# Reading a minibinder interface on a HicB family protein

The binder covers a mixed surface on its target, a predicted nuclease of the RNase H fold (HicB family) from Acidaminococcaceae. Acidic loops lie toward one edge, a loop and strand run through the middle, and a helix offers both hydrophobic and charged side chains. The binder has 87 residues in three helices.

Target sequence: MKDINFYMNLDYPYEITPEEDSGYHAEIPLLPGCIAHGETEEEALQYLNVAKCEWISGMLERHIPIPQPPYKVISVSHNWKRTGR

Starting binder: MNELEVEIAEALEEVEELLEEIEDLLEKTGAFDELRKKYKRQKKRFKRHYKEYAEKGDPDISLLTLLRTYKRYLNKIKREVEKKENQ

The two are predicted to dock like this:
Amino acid sequence: MKDINFYMNLDYPYEITPEEDSGYHAEIPLLPGCIAHGETEEEALQYLNVAKCEWISGMLERHIPIPQPPYKVISVSHNWKRTGR
Amino acid sequence: MNELEVEIAEALEEVEELLEEIEDLLEKTGAFDELRKKYKRQKKRFKRHYKEYAEKGDPDISLLTLLRTYKRYLNKIKREVEKKENQ
């Protein structure tokens, strides 16, 4: 069975946005309600990681399936465009 | 009430107690304008987010996580107010 460490090591996409007044809001859209705030982006991410752990632990305790992030999309870079050089 | 509903109710009660404690401290100590503004912002954010998540139907881990997040923020503000009171 997948445990807390399995999910904590997955790359869940997250969003950080400045708050209107001050500070930053962070959230993991795949984990509804997994949000955090901080005075800096780094602080918001630190608290988001705590919220993620609590969210996942709660689901595991209740045997509720946890969404997994999509597989990592490998960006295809075109070499460009080097025009004959 | 099931186990999750009990945890949510307990977490909500804890947040509400912190709100009351902070307001009492701010009233007692007077001139903490910056901490008062910080508290009012967090209270406004809490009320907005709580309403959004409580109205989404089935309150579950999402609501519990939200409540615990705000409990951490309010505890931090409470400690800051208490520290200034002792100065």
């Amino acid at each position: 069975m997948k445990d807390i460490n399995f999910y904590m090591n997955l790359d869940y996409p997250y969003e950080i946005t400045p708050e209107e007044d001050s500070g930053y809001h962070a959230e993991i859209p795949l984990l509804p309600g997994c949000i955090a705030h901080g005075e800096t982006e780094e602080e918001a991410l630190q608290y988001l990681n705590v919220a993620k752990c609590e969210w996942i632990s709660g689901m595991l305790e209740r045997h509720i399936p946890i969404p997994q992030p999509p597989y990592k999309v490998i960006s295809v870079s075109h070499n460009w465009k080097r025009t004959g050089r | 009430m099931n186990e999750l509903e009990v945890e949510i109710a307990e977490a909500l009660e804890e947040v509400e107690e912190l709100l009351e404690e902070i307001e009492d401290l701010l009233e007692k100590t007077g001139a903490f304008d910056e901490l008062r503004k910080k508290y009012k912002r967090q209270k406004k954010r809490f009320k907005r987010h709580y309403k959004e998540y409580a109205e989404k139907g089935d309150p579950d881990i999402s609501l519990l996580t939200l409540l615990r997040t705000y409990k951490r923020y309010l505890n931090k503000i409470k400690r800051e107010v208490e520290k200034k009171e002792n100065q």

All structures and binding outcomes here come from computational prediction, with nothing measured. Each mutant is compared with the parent sequence, meaning the best design so far. Residues belong to the binder unless marked as the target's.

## 1. Leu4 to Val

Leu4, in helix 1, packs against target Arg62. Changing it to Val leaves predicted affinity about level, so the parent sequence stays. Valine reaches the same arginine, suggesting that a shorter hydrophobic side chain suffices.

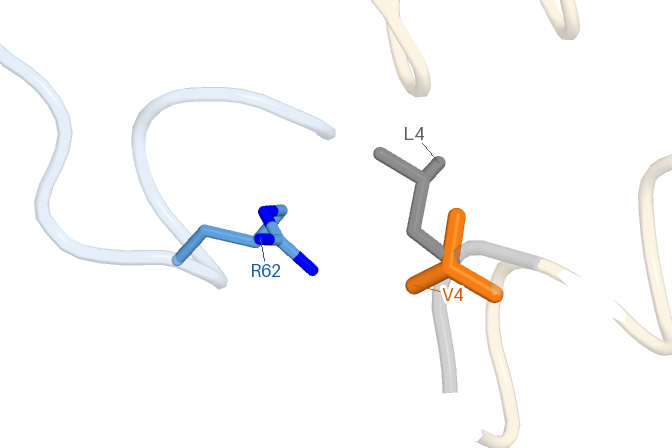
Leu4 to Val beside target Arg62, with the old side chain gray, the new one orange and target residues blue. Throughout, dashed lines are the polar contacts of just the one model drawn; the text goes by what most predictions agree on, which may be fewer bonds.

## 2. Glu14 to Gln, His49 to Ala

Glu14, in helix 1, has no stable target contact, while His49, in helix 2, rests on target Ile35. In this mutant, modelled recognition roughly equals that of the parent sequence, which is kept. Gln14 also makes no lasting contact and Ala49 only grazes Ile35, so the histidine's packing seems dispensable.

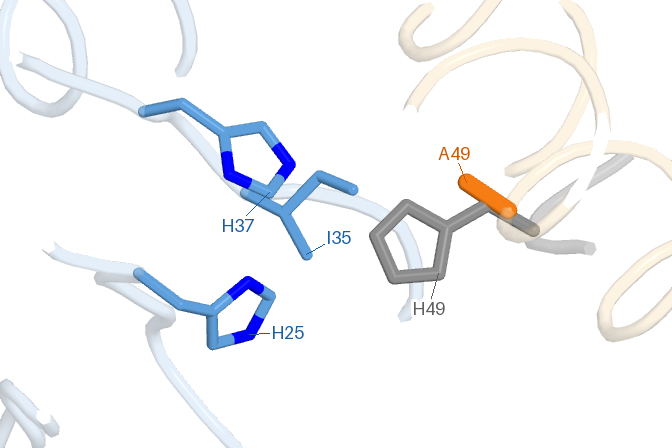
His49 to Ala, with target His25, Ile35 and His37.

## 3. Arg41 to His

Arg41, in helix 2, lies against target Asp21 and hydrogen-bonds to target Ser22. The affinity prediction for His comes back flat, and the change is dropped. His41 bonds to target Glu19 instead, while Lys38 pairs with target Glu39. This acidic edge apparently accepts several polar arrangements.

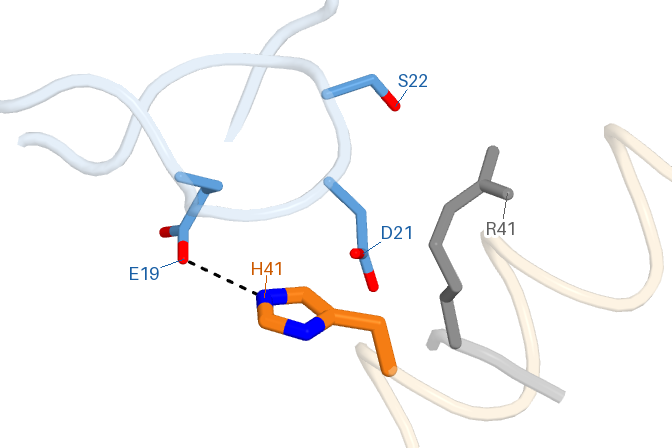
Arg41 to His, with target Glu19, Asp21 and Ser22.

## 4. Arg72 to Leu

Arg72, in helix 3, touches target Val50 and forms a salt bridge with target Glu54. With Leu, the binder is predicted to hold about as firmly, so Arg remains. Leucine keeps the Val50 contact and Arg68 takes over the salt bridge, which may compensate.

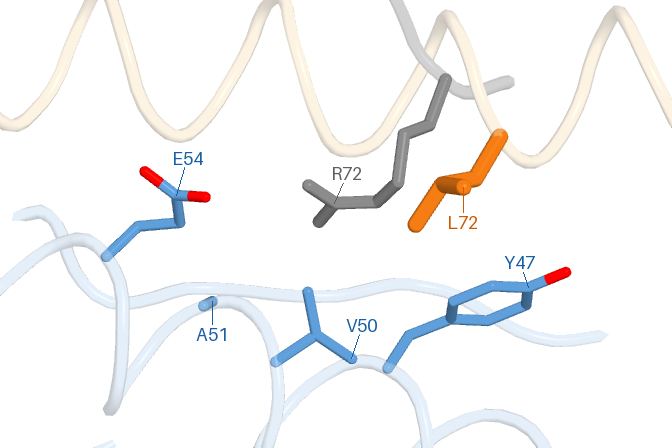
Arg72 to Leu, with target Tyr47, Val50, Ala51 and Glu54.

## 5. Glu7 to Asn, Ile61 to Val

Glu7, in helix 1, forms a salt bridge with target Arg62. Ile61, in helix 3, packs against target Trp55, Gly58, Met59 and Arg62. Together the changes give similar predicted affinity, and neither is kept. Asn7 loses the bridge and Val61 loses Met59, but Arg41 pairs with target Asp21 and Thr69 meets target Ile35. Losses and gains may cancel.

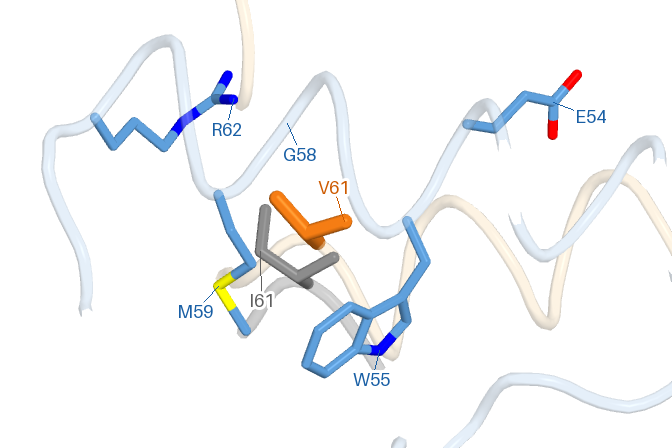
Ile61 to Val, with target Trp55, Gly58, Met59 and Arg62.

## 6. Arg48 to His

Arg48, in helix 2, just brushes target Glu19. With His here, computed recognition matches that of the parent sequence, which stands. His48 has no persistent contact, and so marginal an interaction probably costs little to lose.

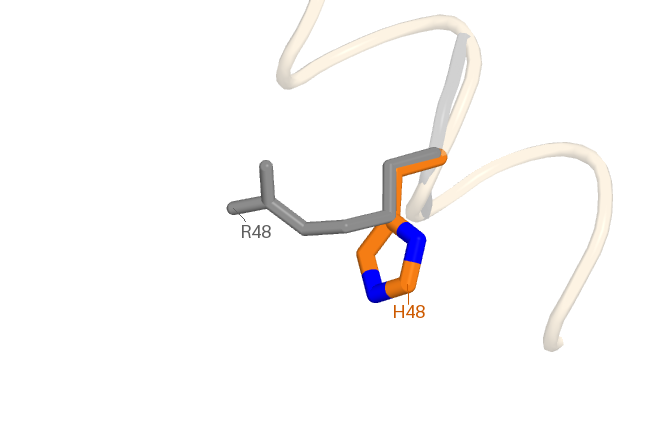
Arg48 to His, with the old binder overlaid on the new pose and no target residue near enough to draw.

## 7. Arg48 to Asn, Thr65 to Met, Tyr70 to Thr

Arg48 skims target Glu19. In helix 3, Thr65 packs on target Trp55 and Tyr70 has no firm partner. Predicted affinity hardly moves, and all three changes are set aside. Asn48 and Thr70 make no stable contacts. Met65 touches Trp55 while Ile61 loses it, perhaps merely trading one hydrophobic contact for another.

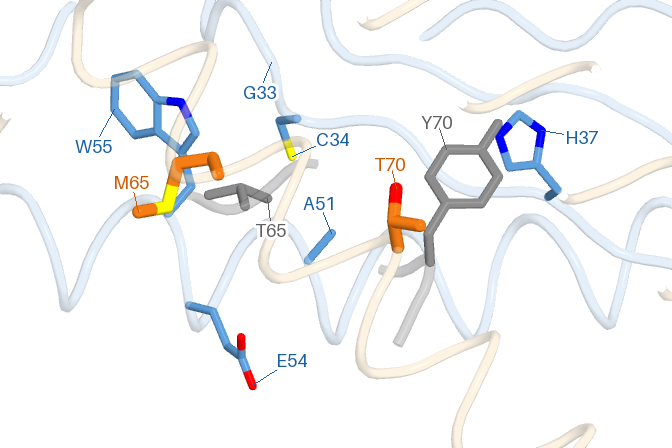
Thr65 to Met and Tyr70 to Thr, with target Gly33, Cys34, His37, Ala51, Glu54 and Trp55.

## 8. Arg72 to Val, Lys83 to Glu

Arg72 contacts target Val50 and Glu54, whereas Lys83, further along helix 3, has no regular partner. With both changes, the modelled grip is about as firm, so the parent sequence stays. Val72 shifts to target Tyr47 and Glu83 remains unengaged. As with leucine, position 72 seems not to need its charge.

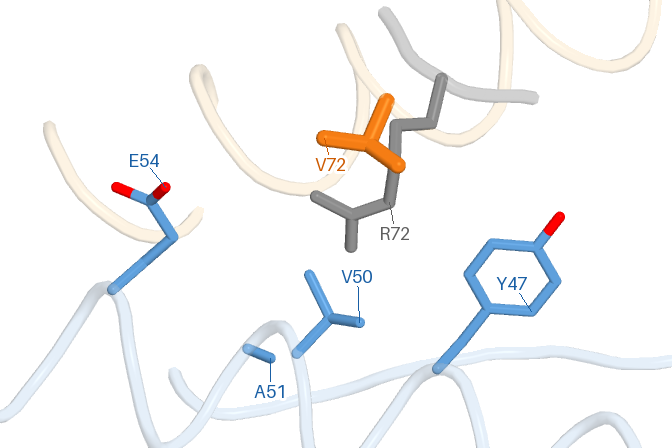
Arg72 to Val, with target Tyr47, Val50, Ala51 and Glu54.

## 9. Ser62 to Gly

Ser62, in helix 3, hydrogen-bonds to the backbone of target Pro32. Changing it to Gly brings a large gain in predicted affinity, and this mutant becomes the parent sequence.

Gly62 only lightly touches target Pro32, Gly33 and Trp55, and Tyr53 now packs on Pro32. That tyrosine contact also appears in neutral mutants 3 and 6, so it is unlikely to be the whole explanation. More plausibly, removing the side chain relieves crowding against the target loop, and the room is worth more than the hydrogen bond.

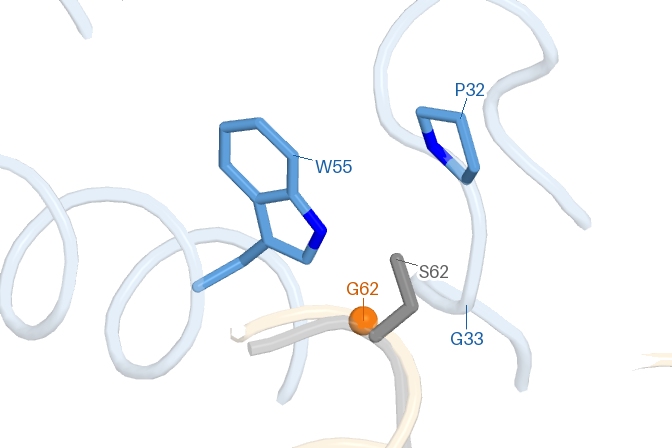
Ser62 to Gly, with target Pro32, Gly33 and Trp55.

## 10. Glu7 to Gln

Glu7 still pairs with target Arg62. In the Gln mutant, predicted recognition is poorer than in the parent sequence, so Glu stays. Neutral Gln7 scarcely reaches the arginine, and Tyr73 loses its bond to the backbone of target His37. The salt bridge probably helps here. Its loss is tolerated in mutant 5, but that design has Ser62 and an accompanying Val61.

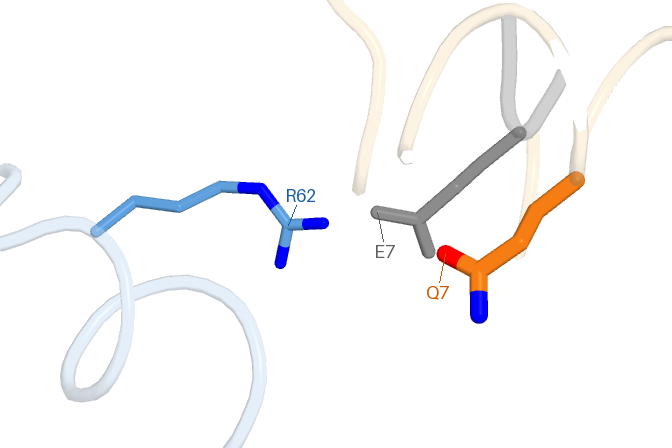
Glu7 to Gln, with target Arg62.

## 11. Arg45 to Glu

Arg45, in helix 2, forms a salt bridge with target Glu19 and hydrogen-bonds to target His37 and the backbone of target Ser22. The prediction for Glu shows essentially unchanged affinity, and the change is not kept. Glu45 holds none of these contacts. Lys38 pairs with target Glu39 and Arg41 meets target Glu19, possibly making up the difference.

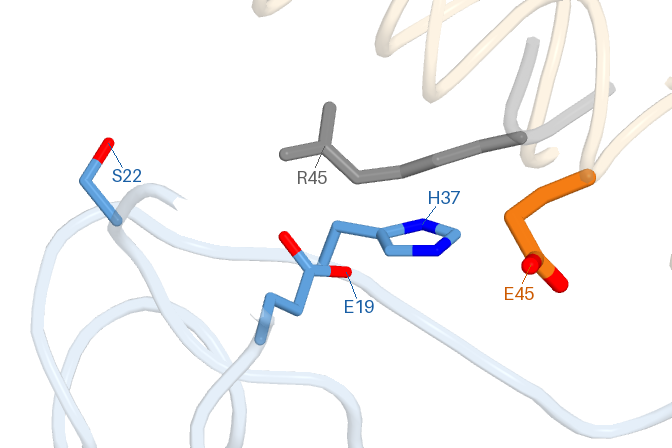
Arg45 to Glu, with target Glu19, Ser22 and His37.

## 12. Leu66 to Val

Leu66, in helix 3, packs on target Ile35. With Val, the binder is expected to hold the target more firmly, and the change enters the parent sequence. Val66 keeps Ile35 and adds target Gly33. Sitting one turn from Gly62, the shorter side chain may likewise let the helix settle closer.

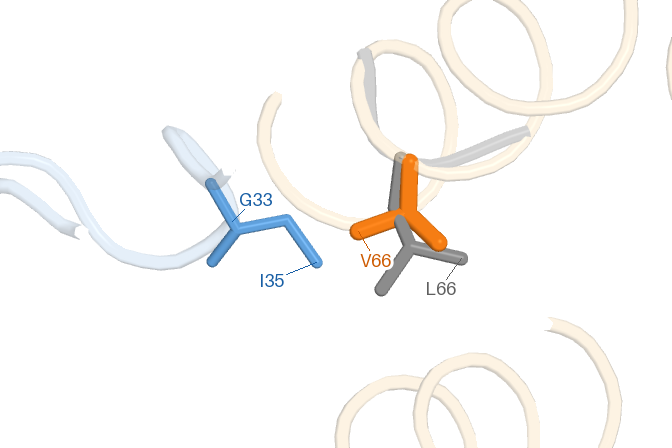
Leu66 to Val, with target Gly33 and Ile35.

## 13. Ile61 to Leu

Ile61 lies against target Trp55, Gly58, Met59 and Arg62. Changing it to Leu causes a large loss of predicted affinity, so Ile remains. Leu61 misses Trp55 but keeps the others. Isoleucine and valine branch at the beta carbon, next to the backbone, whereas leucine branches further out and probably fits less well. Mutant 7 tolerates losing this contact, so overall shape may matter more than the contact alone.

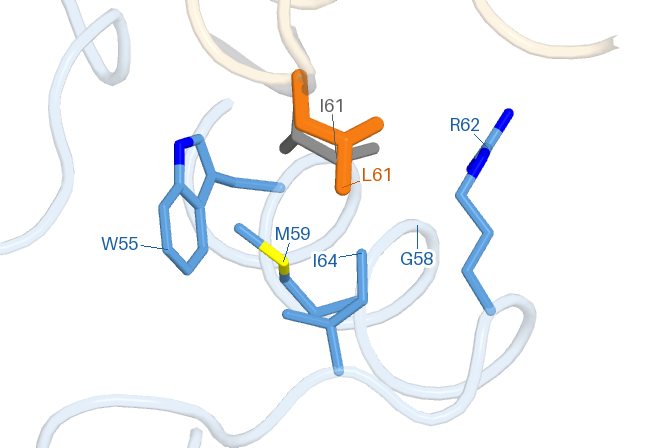
Ile61 to Leu, with target Trp55, Gly58, Met59 and Arg62.

## 14. Ile61 to Val, Tyr73 to Ile

Ile61 occupies the patch around target Trp55. Tyr73, in helix 3, packs on target Tyr47 and bonds to the backbone of target His37. This mutant's modelled recognition improves on the parent sequence, and both changes carry forward.

Val61 keeps target Trp55, Gly58 and Met59 but releases Arg62, while Ile73 rests on target His37. Gln42 gains a hydrogen bond to His37, and Thr69 engages target Ile35. Smaller side chains may allow a closer fit, although neither change can be credited alone.

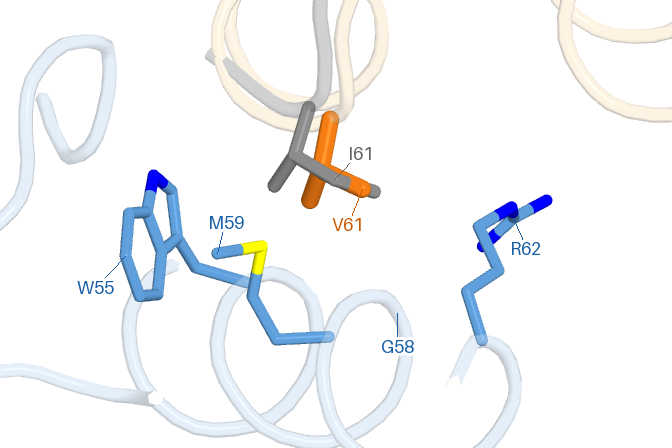
Ile61 to Val, with target Trp55, Gly58, Met59 and Arg62.

## 15. Leu4 to Ile

Leu4 leans on target Arg62. Predicted affinity with Ile comes out about even, leaving the parent sequence in place. Ile4 makes the same contact, as valine does, so branching seems unimportant here.

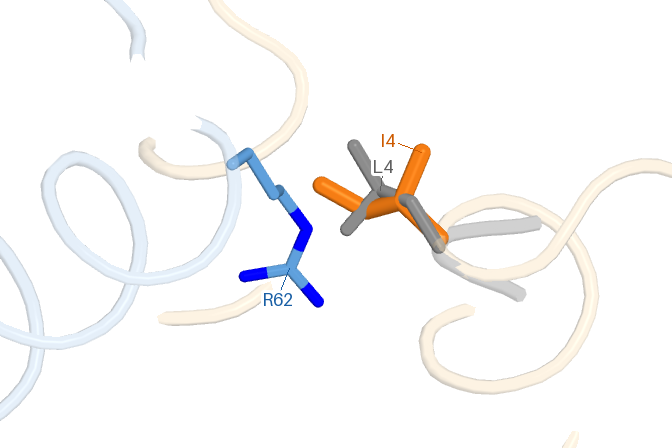
Leu4 to Ile, with target Arg62.

## 16. Leu4 to Ile, Pro59 to Asn, Lys76 to Asp

Leu4 touches target Arg62, Pro59 sits in the loop before helix 3 without a steady partner, and Lys76, in helix 3, pairs with target Glu43. With these changes, the binder is predicted to hold more firmly, and all three join the parent sequence.

Ile4 keeps its contact, Asn59 hydrogen-bonds to the backbone of target Pro32, and Asp76 packs against and bonds to target Tyr47. Lys38 takes over Glu43, while Arg45 lets go of target Glu19. Since Ile4 alone is neutral, the gain probably involves Asn59, Asp76 or both.

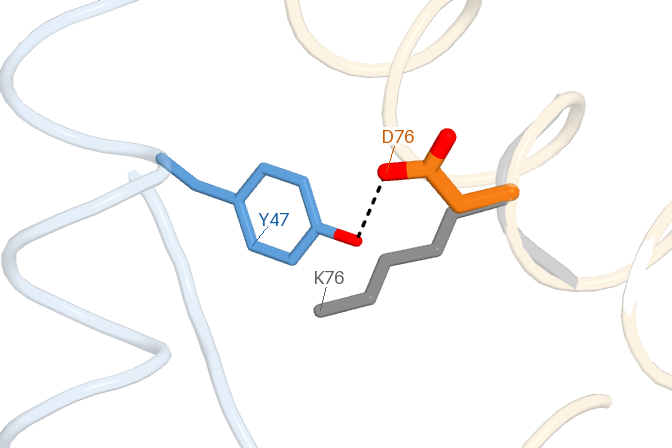
Lys76 to Asp beside target Tyr47, with the old binder overlaid on the new pose.

## 17. Lys47 to Arg

Lys47, in helix 2, has no lasting target contact. Arg gives much the same predicted affinity and is not adopted. It too stays unengaged, as suits a conservative change outside the interface. Arg68 loses its bridge to target Glu54 without evident cost.

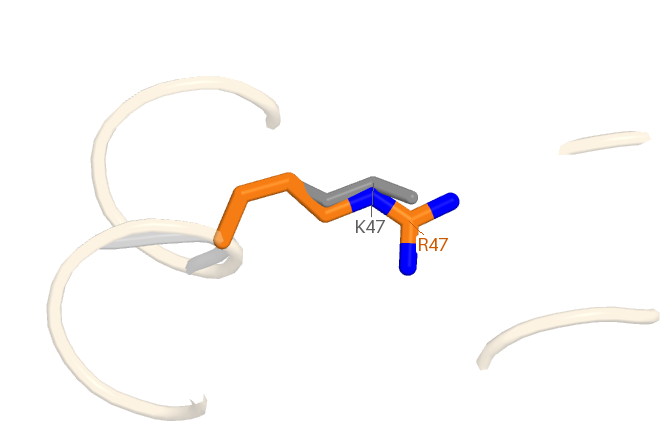
Lys47 to Arg, with no target residue near enough to draw.

## What the predictions favor

The best design is mutant 16, carrying Ile4, Asn59, Val61, Gly62, Val66, Ile73 and Asp76. Its interface is confidently modelled, and it is predicted to bind far better than the starting binder.

Final binder: MNEIEVEIAEALEEVEELLEEIEDLLEKTGAFDELRKKYKRQKKRFKRHYKEYAEKGDNDVGLLTVLRTYKRILNDIKREVEKKENQ

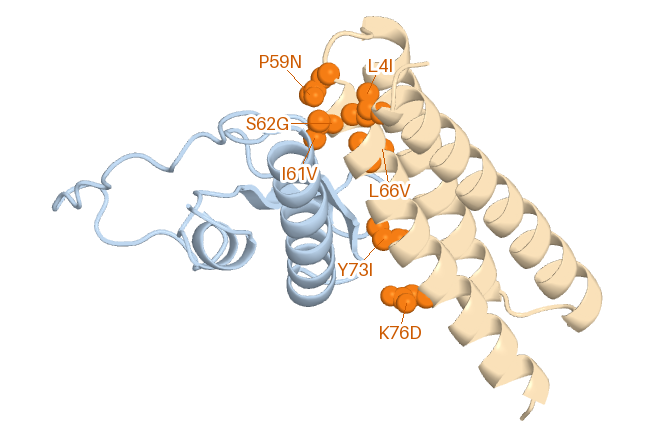
The whole final complex, with the target pale blue, the binder pale orange and side chains that differ from the start as orange spheres.

The predictions chiefly favor compact side chains on helix 3: glycine at 62 beside target Pro32 and Gly33, valine at 66 against target Ile35, and valine or isoleucine at 61 against target Trp55, Gly58 and Met59. Around this core, they favor keeping Glu7 opposite target Arg62. Hydrophobic Ile73 and the hydrogen-bonding Asn59 and Asp76 also fit, though each is supported only in combination.

Position 4 accepts any of the aliphatic residues tried, and the positive charges at 41, 45, 48 and 72 each appear replaceable. The changes to avoid are leucine at 61, glutamine at 7, and a return to bulkier residues at 62 or 66.